Edits to a minibinder against an AMP-dependent ligase C-terminal domain-containing protein

A phenylalanine on a target helix, surrounded by binder side chains, was the most distinctive residue of this site. The target was an AMP-dependent ligase C-terminal domain-containing protein, possibly represented by only one domain, and the binder was a helical minibinder of 93 residues. All structures and binding effects described here were predicted by computation, and none was measured.

Target sequence: MRREINARLGIKASDNYGLSEVMGPGVAGECEEYNGQHINEDHFLVEIVDPKTLDPVKPGEIGEVVITTLTKEAFPMIRYRTRDLTRLKTGVCPCGRTFHRLERMTGRSDDMLIIRGVNVFPVQVENVLFSIDGTEPHYQIVVDRQNNQDICTVKVEVGESYFFDEMRRQRTFVDSIKKRFAAELGVSIDVKLVEEHSLERFEGKASRVVDNRIL

Starting binder: GERAIQRELKRFFRRVMDEQLSLDEFEQILDRLEEIYRQNPNNKTIRIMISRVAKAIIPPLLNHIFEAPPGSPENQKAIELLFRAIALDLAAS

This is the structural model for those sequences.
């Protein structure tokens, strides 16, 4: 495994991962507009699953995309997890055939957290933080209830330079992050900058949430 | 330095999330990600960021695969790029 991956990363024009073999025969359809809908049946199995159970979700529901190759001549994959939340939309061609399109979660989907009536998935928080210059990839989501109000705080690691500068610069940076959360998630979220290595490291993402409302 | 690389990786992520990228643009991003990985194989922060960008590329590549005629040059290129993204994520993880 490691030798194969290293060899493939050393090749700029990657191994042709069975481009001809993955494509396979039998793609010809009765409706040319929808020939692509057979790709999942001929080359890949694409599933939308619950990220906790890995069981298939109901059609049209939000879940994680996993990919299994149907041929072994290319890079073999069994239920490779994309670890991003999407849903599969399907439509009908005038000829009666179906077609597919993946949509990323928009923040109005089924939620992992409910904050003041707004659905918030931890992956949305992570995506906003990753899009902002100056944040490290380590963060924690803390949810509390105070004065009968939900309070969500995101702790994010930042470089040492943010702690030696004046409070005005720290405040400006924090405010910019809060504005991004409000714009992207539709709910106000508090932000706390923390020093590098001050947050516990996790092997996965699922334990980055501390919900004190249930304690 | 490392901060410049981190800003570059975040810029790629923003483009992938906010724009409708062509297969050529995805190829350019993957070329650069693979180069950054080869130059920084032991930097855990950079590897985490590479993995994040590679994963973000996968859903739009699948849509290119679904939308292009099977066996077309566009379909074949999208499949190639998909496997490159997956391989890079597995290496960087």
């Amino acid at each position: 495994m490691r030798r194969e991956i290293n060899a493939r990363l050393g090749i700029k024009a990657s191994d042709n991962y069975g481009l001809s073999e993955v494509m396979g025969p039998g793609v010809a359809g009765e409706c040319e507009e929808y020939n692509g809908q057979h790709i999942n049946e001929d080359h890949f199995l694409v599933e939308i699953v619950d990220p906790k159970t890995l069981d298939p979700v109901k059609p049209g529901e939000i879940g994680e995309v996993v990919i299994t190759t149907l041929t072994k001549e290319a890079f073999p994959m069994i239920r490779y997890r994309t670890r991003d939340l999407t849903r599969l939309k399907t439509g009908v061609c005038p000829c009666g055939r179906t077609f597919h399109r993946l949509e990323r979660m928009t923040g109005r989907s089924d939620d992992m957290l409910i904050i003041r009536g707004v659905n918030v998935f931890p992956v949305q928080v992570e995506n906003v933080l990753f899009s902002i210059d100056g944040t490290e990839p380590h963060y924690q989501i803390v949810v509390d209830r105070q004065n009968n109000q939900d309070i969500c705080t995101v702790k994010v690691e930042v470089g040492e330079s943010y702690f030696f500068d004046e409070m005005r610069r720290q405040r400006t940076f924090v405010d910019s992050i809060k504005k991004r959360f409000a714009a992207e998630l539709g709910v106000s979220i508090d932000v706390k900058l923390v020093e590098e290595h001050s947050l516990e490291r996790f092997e996965g993402k699922a334990s980055r949430v501390v919900d004190n409302r249930i304690l | 330095g490392e901060r410049a690389i981190q800003r570059e990786l975040k810029r790629f992520f923003r483009r992938v999330m906010d724009e409708q990228l062509s297969l050529d643009e995805f190829e350019q991003i993957l070329d650069r990600l693979e180069e950054i990985y080869r130059q920084n194989p032991n930097n855990k922060t950079i590897r985490i960021m590479i993995s994040r960008v590679a994963k973000a590329i996968i859903p739009p590549l699948l849509n290119h695969i679904f939308e292009a005629p099977p066996g077309s040059p566009e379909n074949q290129k999208a499949i190639e790029l998909l496997f490159r993204a997956i391989a890079l994520d597995l290496a960087a993880s």

Binder helix 1 and the start of helix 3 enclosed that phenylalanine, target F130. The rest of helix 3 and helix 4 covered a patch around target F44, Y80 and L102. Each candidate was made by editing the incumbent, the best design so far.

(1) The first candidate combined R7K, R38A and N63S. Binder R7 lay against target D133, R38 grazed target L9, and N63 met target R101 and L102, hydrogen-bonding to the latter's backbone. Predicted affinity was about unchanged, and the starting design stayed. K7 kept its contact, while A38 and S63 had no lasting partner, suggesting that the N63 hydrogen bond was dispensable here.

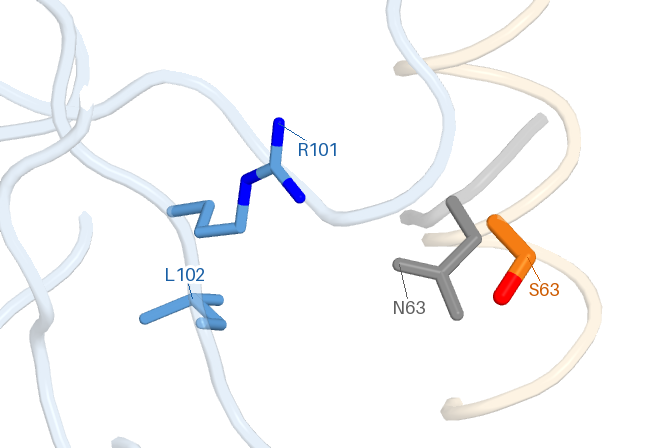
Binder edit N63S beside target R101 and L102, with the old side chain gray, the new one orange and target residues blue. Throughout, dashed lines are the polar contacts of just the one model drawn; only those that persist from model to model count as bonds in the text.

(2) E34V and Y37V replaced helix 2 residues that rested on target L9. The predicted effect was neutral, and neither edit was kept. The pose shifted and neither valine held a target contact, so these helix 2 contacts probably contributed little.

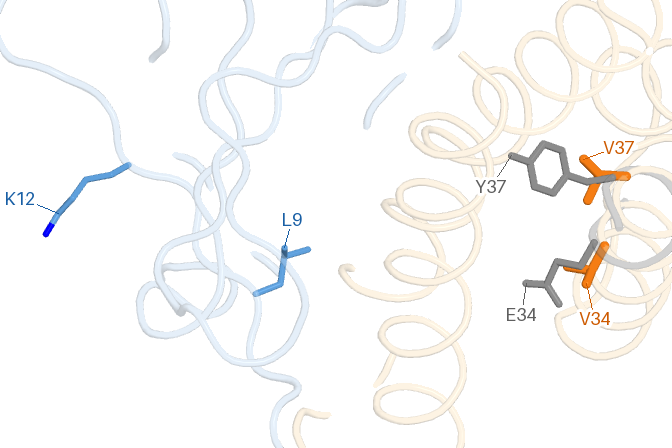
Edits E34V and Y37V near target L9 and K12.

(3) F13R replaced a helix 1 ring lying against target N127 and F130. Predicted affinity fell, and the edit was dropped. R13 still touched F130, formed a salt bridge with target E126 and hydrogen-bonded to N127, but in the shifted pose binder R14 lost target S131 and D133. The new polar bonds apparently could not replace the ring's fit.

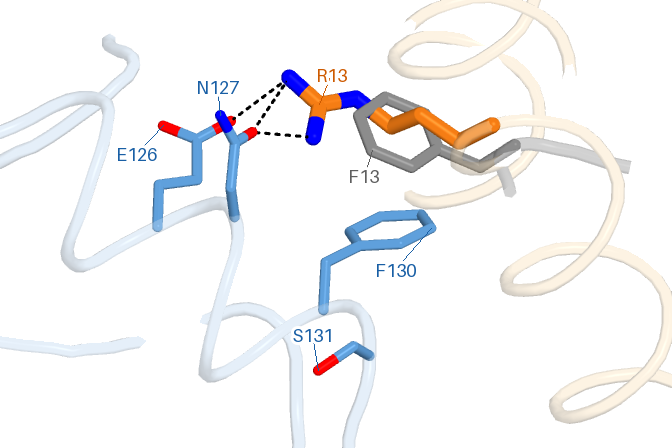
Edit F13R among target E126, N127, F130 and S131.

(4) R52K altered a helix 3 arginine that touched target F130 and paired with target E126, but sat near the like-charged target R208. The modelled interface improved, and this candidate became the incumbent. K52 kept both favorable contacts and added a hydrogen bond to target N127. That bond and reduced repulsion from R208 plausibly explained the gain.

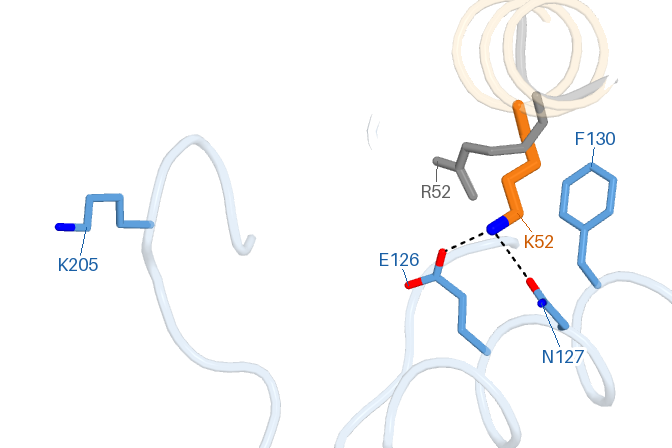
Edit R52K with target E126, N127, F130 and K205.

(5) K10F replaced a helix 1 lysine that lay along target F130 and I132, hydrogen-bonding to target T135 and the backbone of I132 and T135. Predicted affinity fell sharply, and K10 stayed. The binder could not be placed reliably, probably because a phenyl ring cannot donate hydrogen bonds to the loop's carbonyl oxygens.

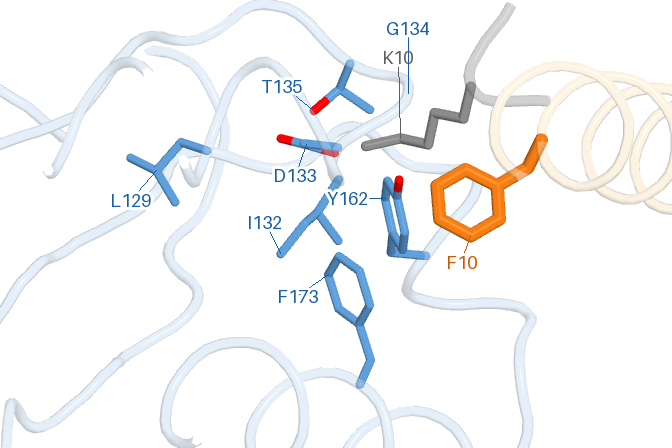
Edit K10F near target L129, I132, D133, G134 and T135.

(6) R7E and R14E reversed charges on helix 1, where R7 touched target D133 and R14 bonded to both D133 and the backbone of target S131. The candidate was a far poorer predicted binder and was discarded. No dependable pose emerged. Repulsion from the acidic D133 was a likely cause, though neither edit was tested alone.

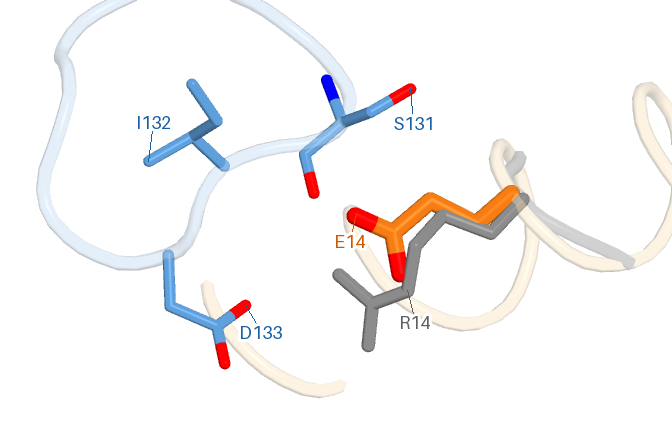
Edit R14E, laid onto the earlier design's pose, with target S131, I132 and D133.

(7) Q6V was paired with A56L. Binder Q6, on helix 1, brushed target T135 and E136, and the backbone of A56, on helix 3, hydrogen-bonded to target R104. The modelled interface deteriorated greatly, so the incumbent stood. L56 kept that bond and leaned on R104, but binder K52 lost its bond to target N127 and V53 left target F130. The bulkier leucine may have displaced helix 3, although Q6V could have contributed.

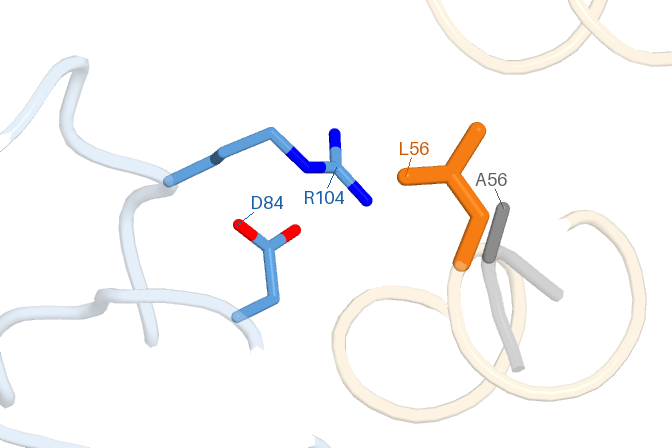
Edit A56L beside target D84 and R104.

(8) Q6R, E80R and A87G came together. Binder Q6 lightly touched target T135 and E136; on helix 4, E80 had no stable partner and A87 met target F75. The predicted effect was negative, and none was retained. R6 formed a salt bridge with E136, but G87 only skimmed F75 and binder L90 lost it. Glycine may have loosened helix 4 enough to outweigh the new charge pair.

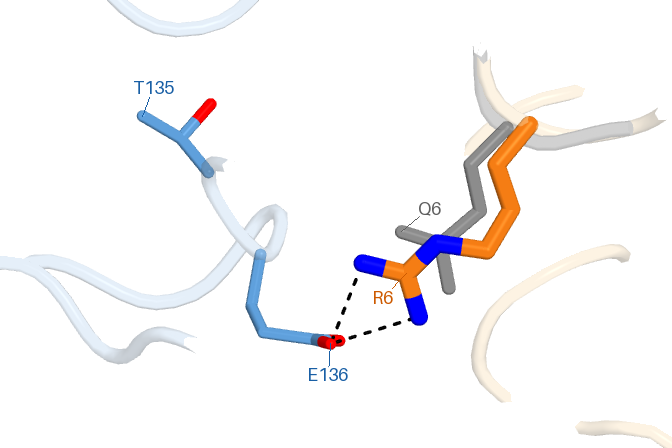
Edit Q6R beside target T135 and E136.

(9) This candidate carried L9A, F13Y and K55Q. Binder L9 grazed target F130, F13 lay against target N127 and F130, and K55 touched the like-charged target R83. Predicted affinity fell steeply, leaving the incumbent in place. Y13 hydrogen-bonded to N127 and kept F130, Q55 still met R83, and binder L90 lost target F75. These modest changes did not explain so large a loss.

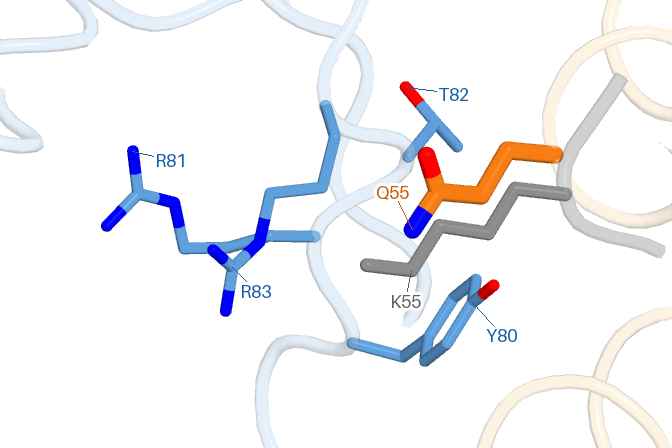
Edit K55Q near target Y80, R81, T82 and R83.

(10) Q6K accompanied I58V. Binder Q6 skimmed target T135 and E136, while I58, on helix 3, sat against target Y80 and T82. The candidate was a better predicted binder, and both edits were carried forward. K6 formed a salt bridge with E136, V58 retained only T82, and binder M49 reached target P137 as the pose shifted. The charge pair may have helped, but R6 had also made it in a poorer candidate, so credit remained uncertain.

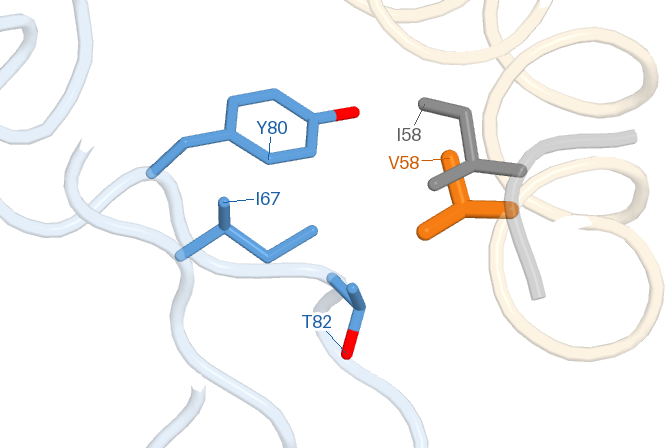
Edit I58V with target I67, Y80 and T82.

(11) K10I, V16K and D89K were combined. Binder K10 hydrogen-bonded to the backbone of target L129, F130, I132 and T135, V16 grazed target R104, and D89 hydrogen-bonded to target Y80. The predicted effect was strongly negative, and the set was rejected. No reliable binding arrangement was found. As with K10F, losing the lysine's hydrogen bonds was a plausible cause, here confounded by the other edits.

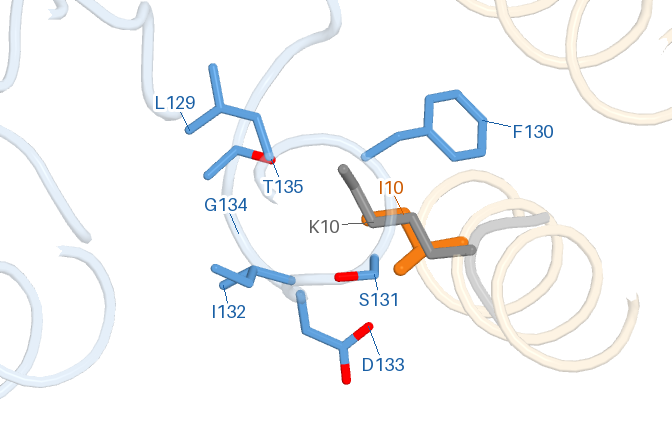
Edit K10I, laid onto the earlier design's pose, with target L129 through T135.

(12) K44Y, F66A and L82F spanned helices 3 and 4. Binder K44 brushed target E203, F66 rested on target I39, H100 and L102, and L82 met target I67. Predicted affinity held about level, and the incumbent remained. A66 gave up most of its packing, while Y44 reached target H138, R201 and E203, and F82 added target F44. Gains and losses may have cancelled.

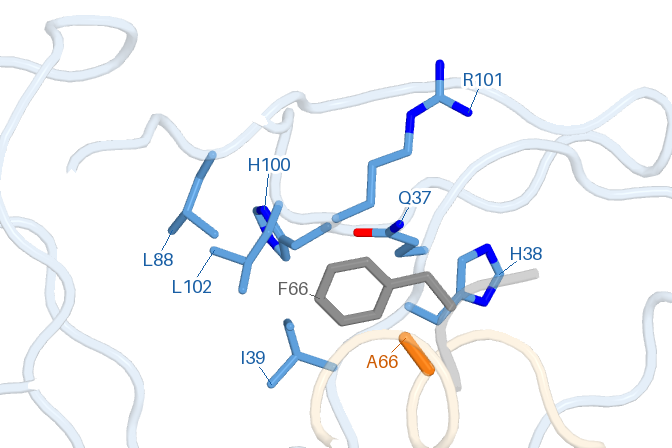
Edit F66A near target I39, H100, R101 and L102.

(13) F13N put a small amide where the binder's ring met target N127, F130 and S131. The modelled interface deteriorated markedly, and F13 was retained. N13 touched only F130, the pose moved, and binder K10 lost its bond to the F130 backbone. Together with F13R, this suggested that a broad nonpolar ring helped seat helix 1.

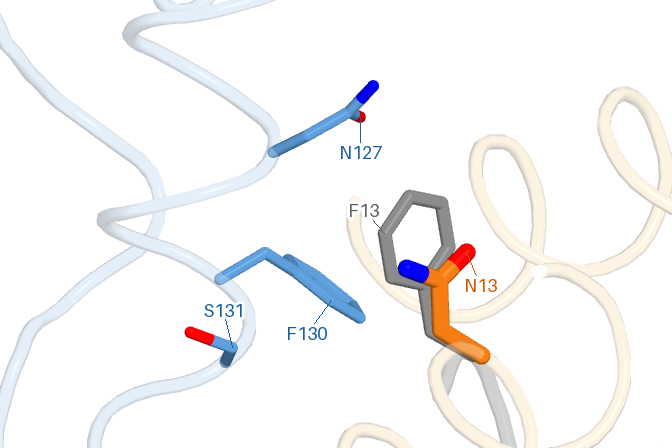
Edit F13N beside target N127, F130 and S131.

(14) K52I, K55Q and L90V were tried together. Binder K52 engaged target E126, N127 and F130, K55 touched target R83, and L90 lay on target Y17 and Y80. The set was expected to reduce affinity and was not adopted. I52 kept only F130, Q55 made glancing contacts, and V90 kept only Y80. The lost salt bridge and hydrogen bond of K52 probably mattered, though thinner packing may also have counted.

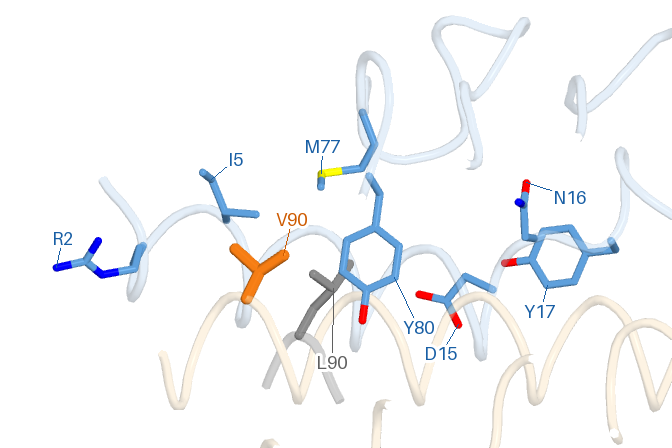
Edit L90V near target Y17, M77 and Y80.

(15) I79L exchanged a helix 4 residue resting on target F44 for its isomer. The modelled interface was about as good as before, and I79 stayed. L79 maintained the contact despite a shifted pose, suggesting that either aliphatic shape suited this ring.

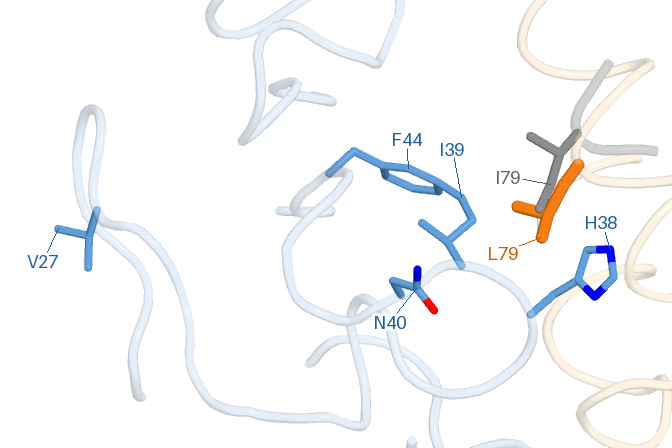
Edit I79L near target H38, I39, N40 and F44.

(16) T45N, P59L and P69E were introduced together. On binder helix 3, T45 touched target P137 and P59 grazed target L102, while P69, in a loop, had no persistent contact. Predicted affinity rose, and the candidate became the incumbent. N45 added hydrogen bonds to target E136 and H138, L59 settled against target L102 and R104, and E69 remained free. The new contacts and the removal of a proline from within a helix could each have helped, but no edit was isolated.

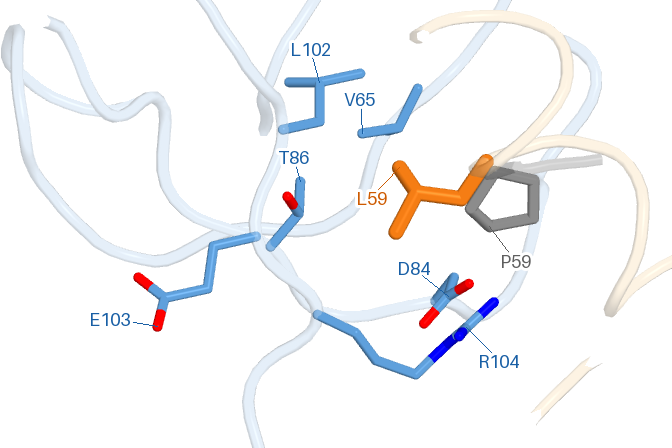
Edit P59L with target L102, E103 and R104.

(17) L9W, V58S and F66V changed nonpolar positions on helices 1 and 3. Binder L9 lightly touched target F130, V58 met target T82, and F66 covered target I39 and L102. The candidate was a much poorer predicted binder and was set aside. Its pose was too uncertain to interpret. Since F66A had been tolerated in another combination, crowding by W9 or lost packing at S58 seemed likelier causes.

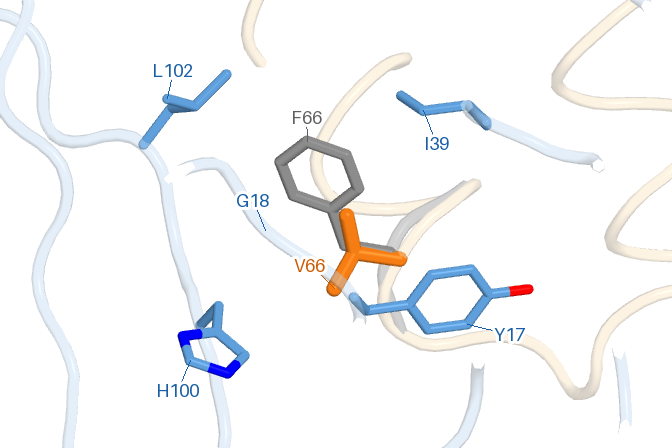
Edit F66V, laid onto the earlier design's pose, with target I39, H100 and L102.

Candidate 16 was the best design overall and a far better predicted binder than the start. It carried Q6K, T45N, R52K, I58V, P59L and P69E, and its interface was modelled with confidence.

Final binder: GERAIKRELKRFFRRVMDEQLSLDEFEQILDRLEEIYRQNPNNKNIRIMISKVAKAIVLPLLNHIFEAEPGSPENQKAIELLFRAIALDLAAS

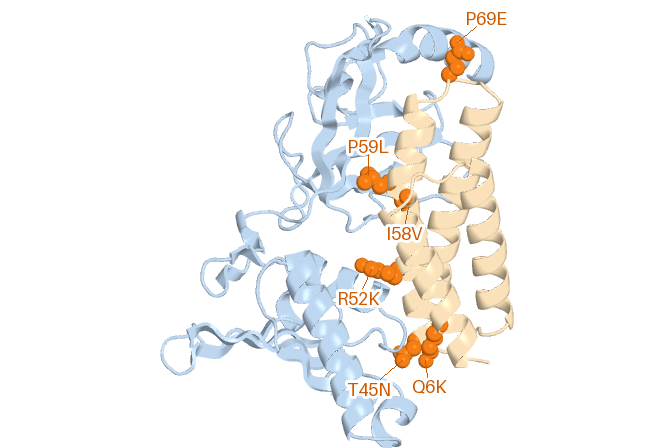
The final complex, with the target pale blue, the binder pale orange and side chains that differ from the start as orange spheres.

The predictions favored a binder that surrounded target F130 with nonpolar side chains (F13, M49 and V53) and met the nearby acids with positive charge: K6 at target E136, R7 and R14 at target D133, and K52 at target E126. Single edits gave the clearest support for lysine at binder position 10, bonding to the target backbone, phenylalanine at 13, and lysine over arginine at 52. Combined edits pointed less firmly to a hydrogen-bonding amide at 45, a small residue at 56 and leucine at 59. Binder L62, L82, F83, I86 and L90 supplied hydrophobic cover around target F44 and Y80, although none was tested alone. The predictions disfavored acidic residues facing target D133, nonpolar replacements for binder K10, and charged or small polar replacements for binder F13, even when these made new bonds.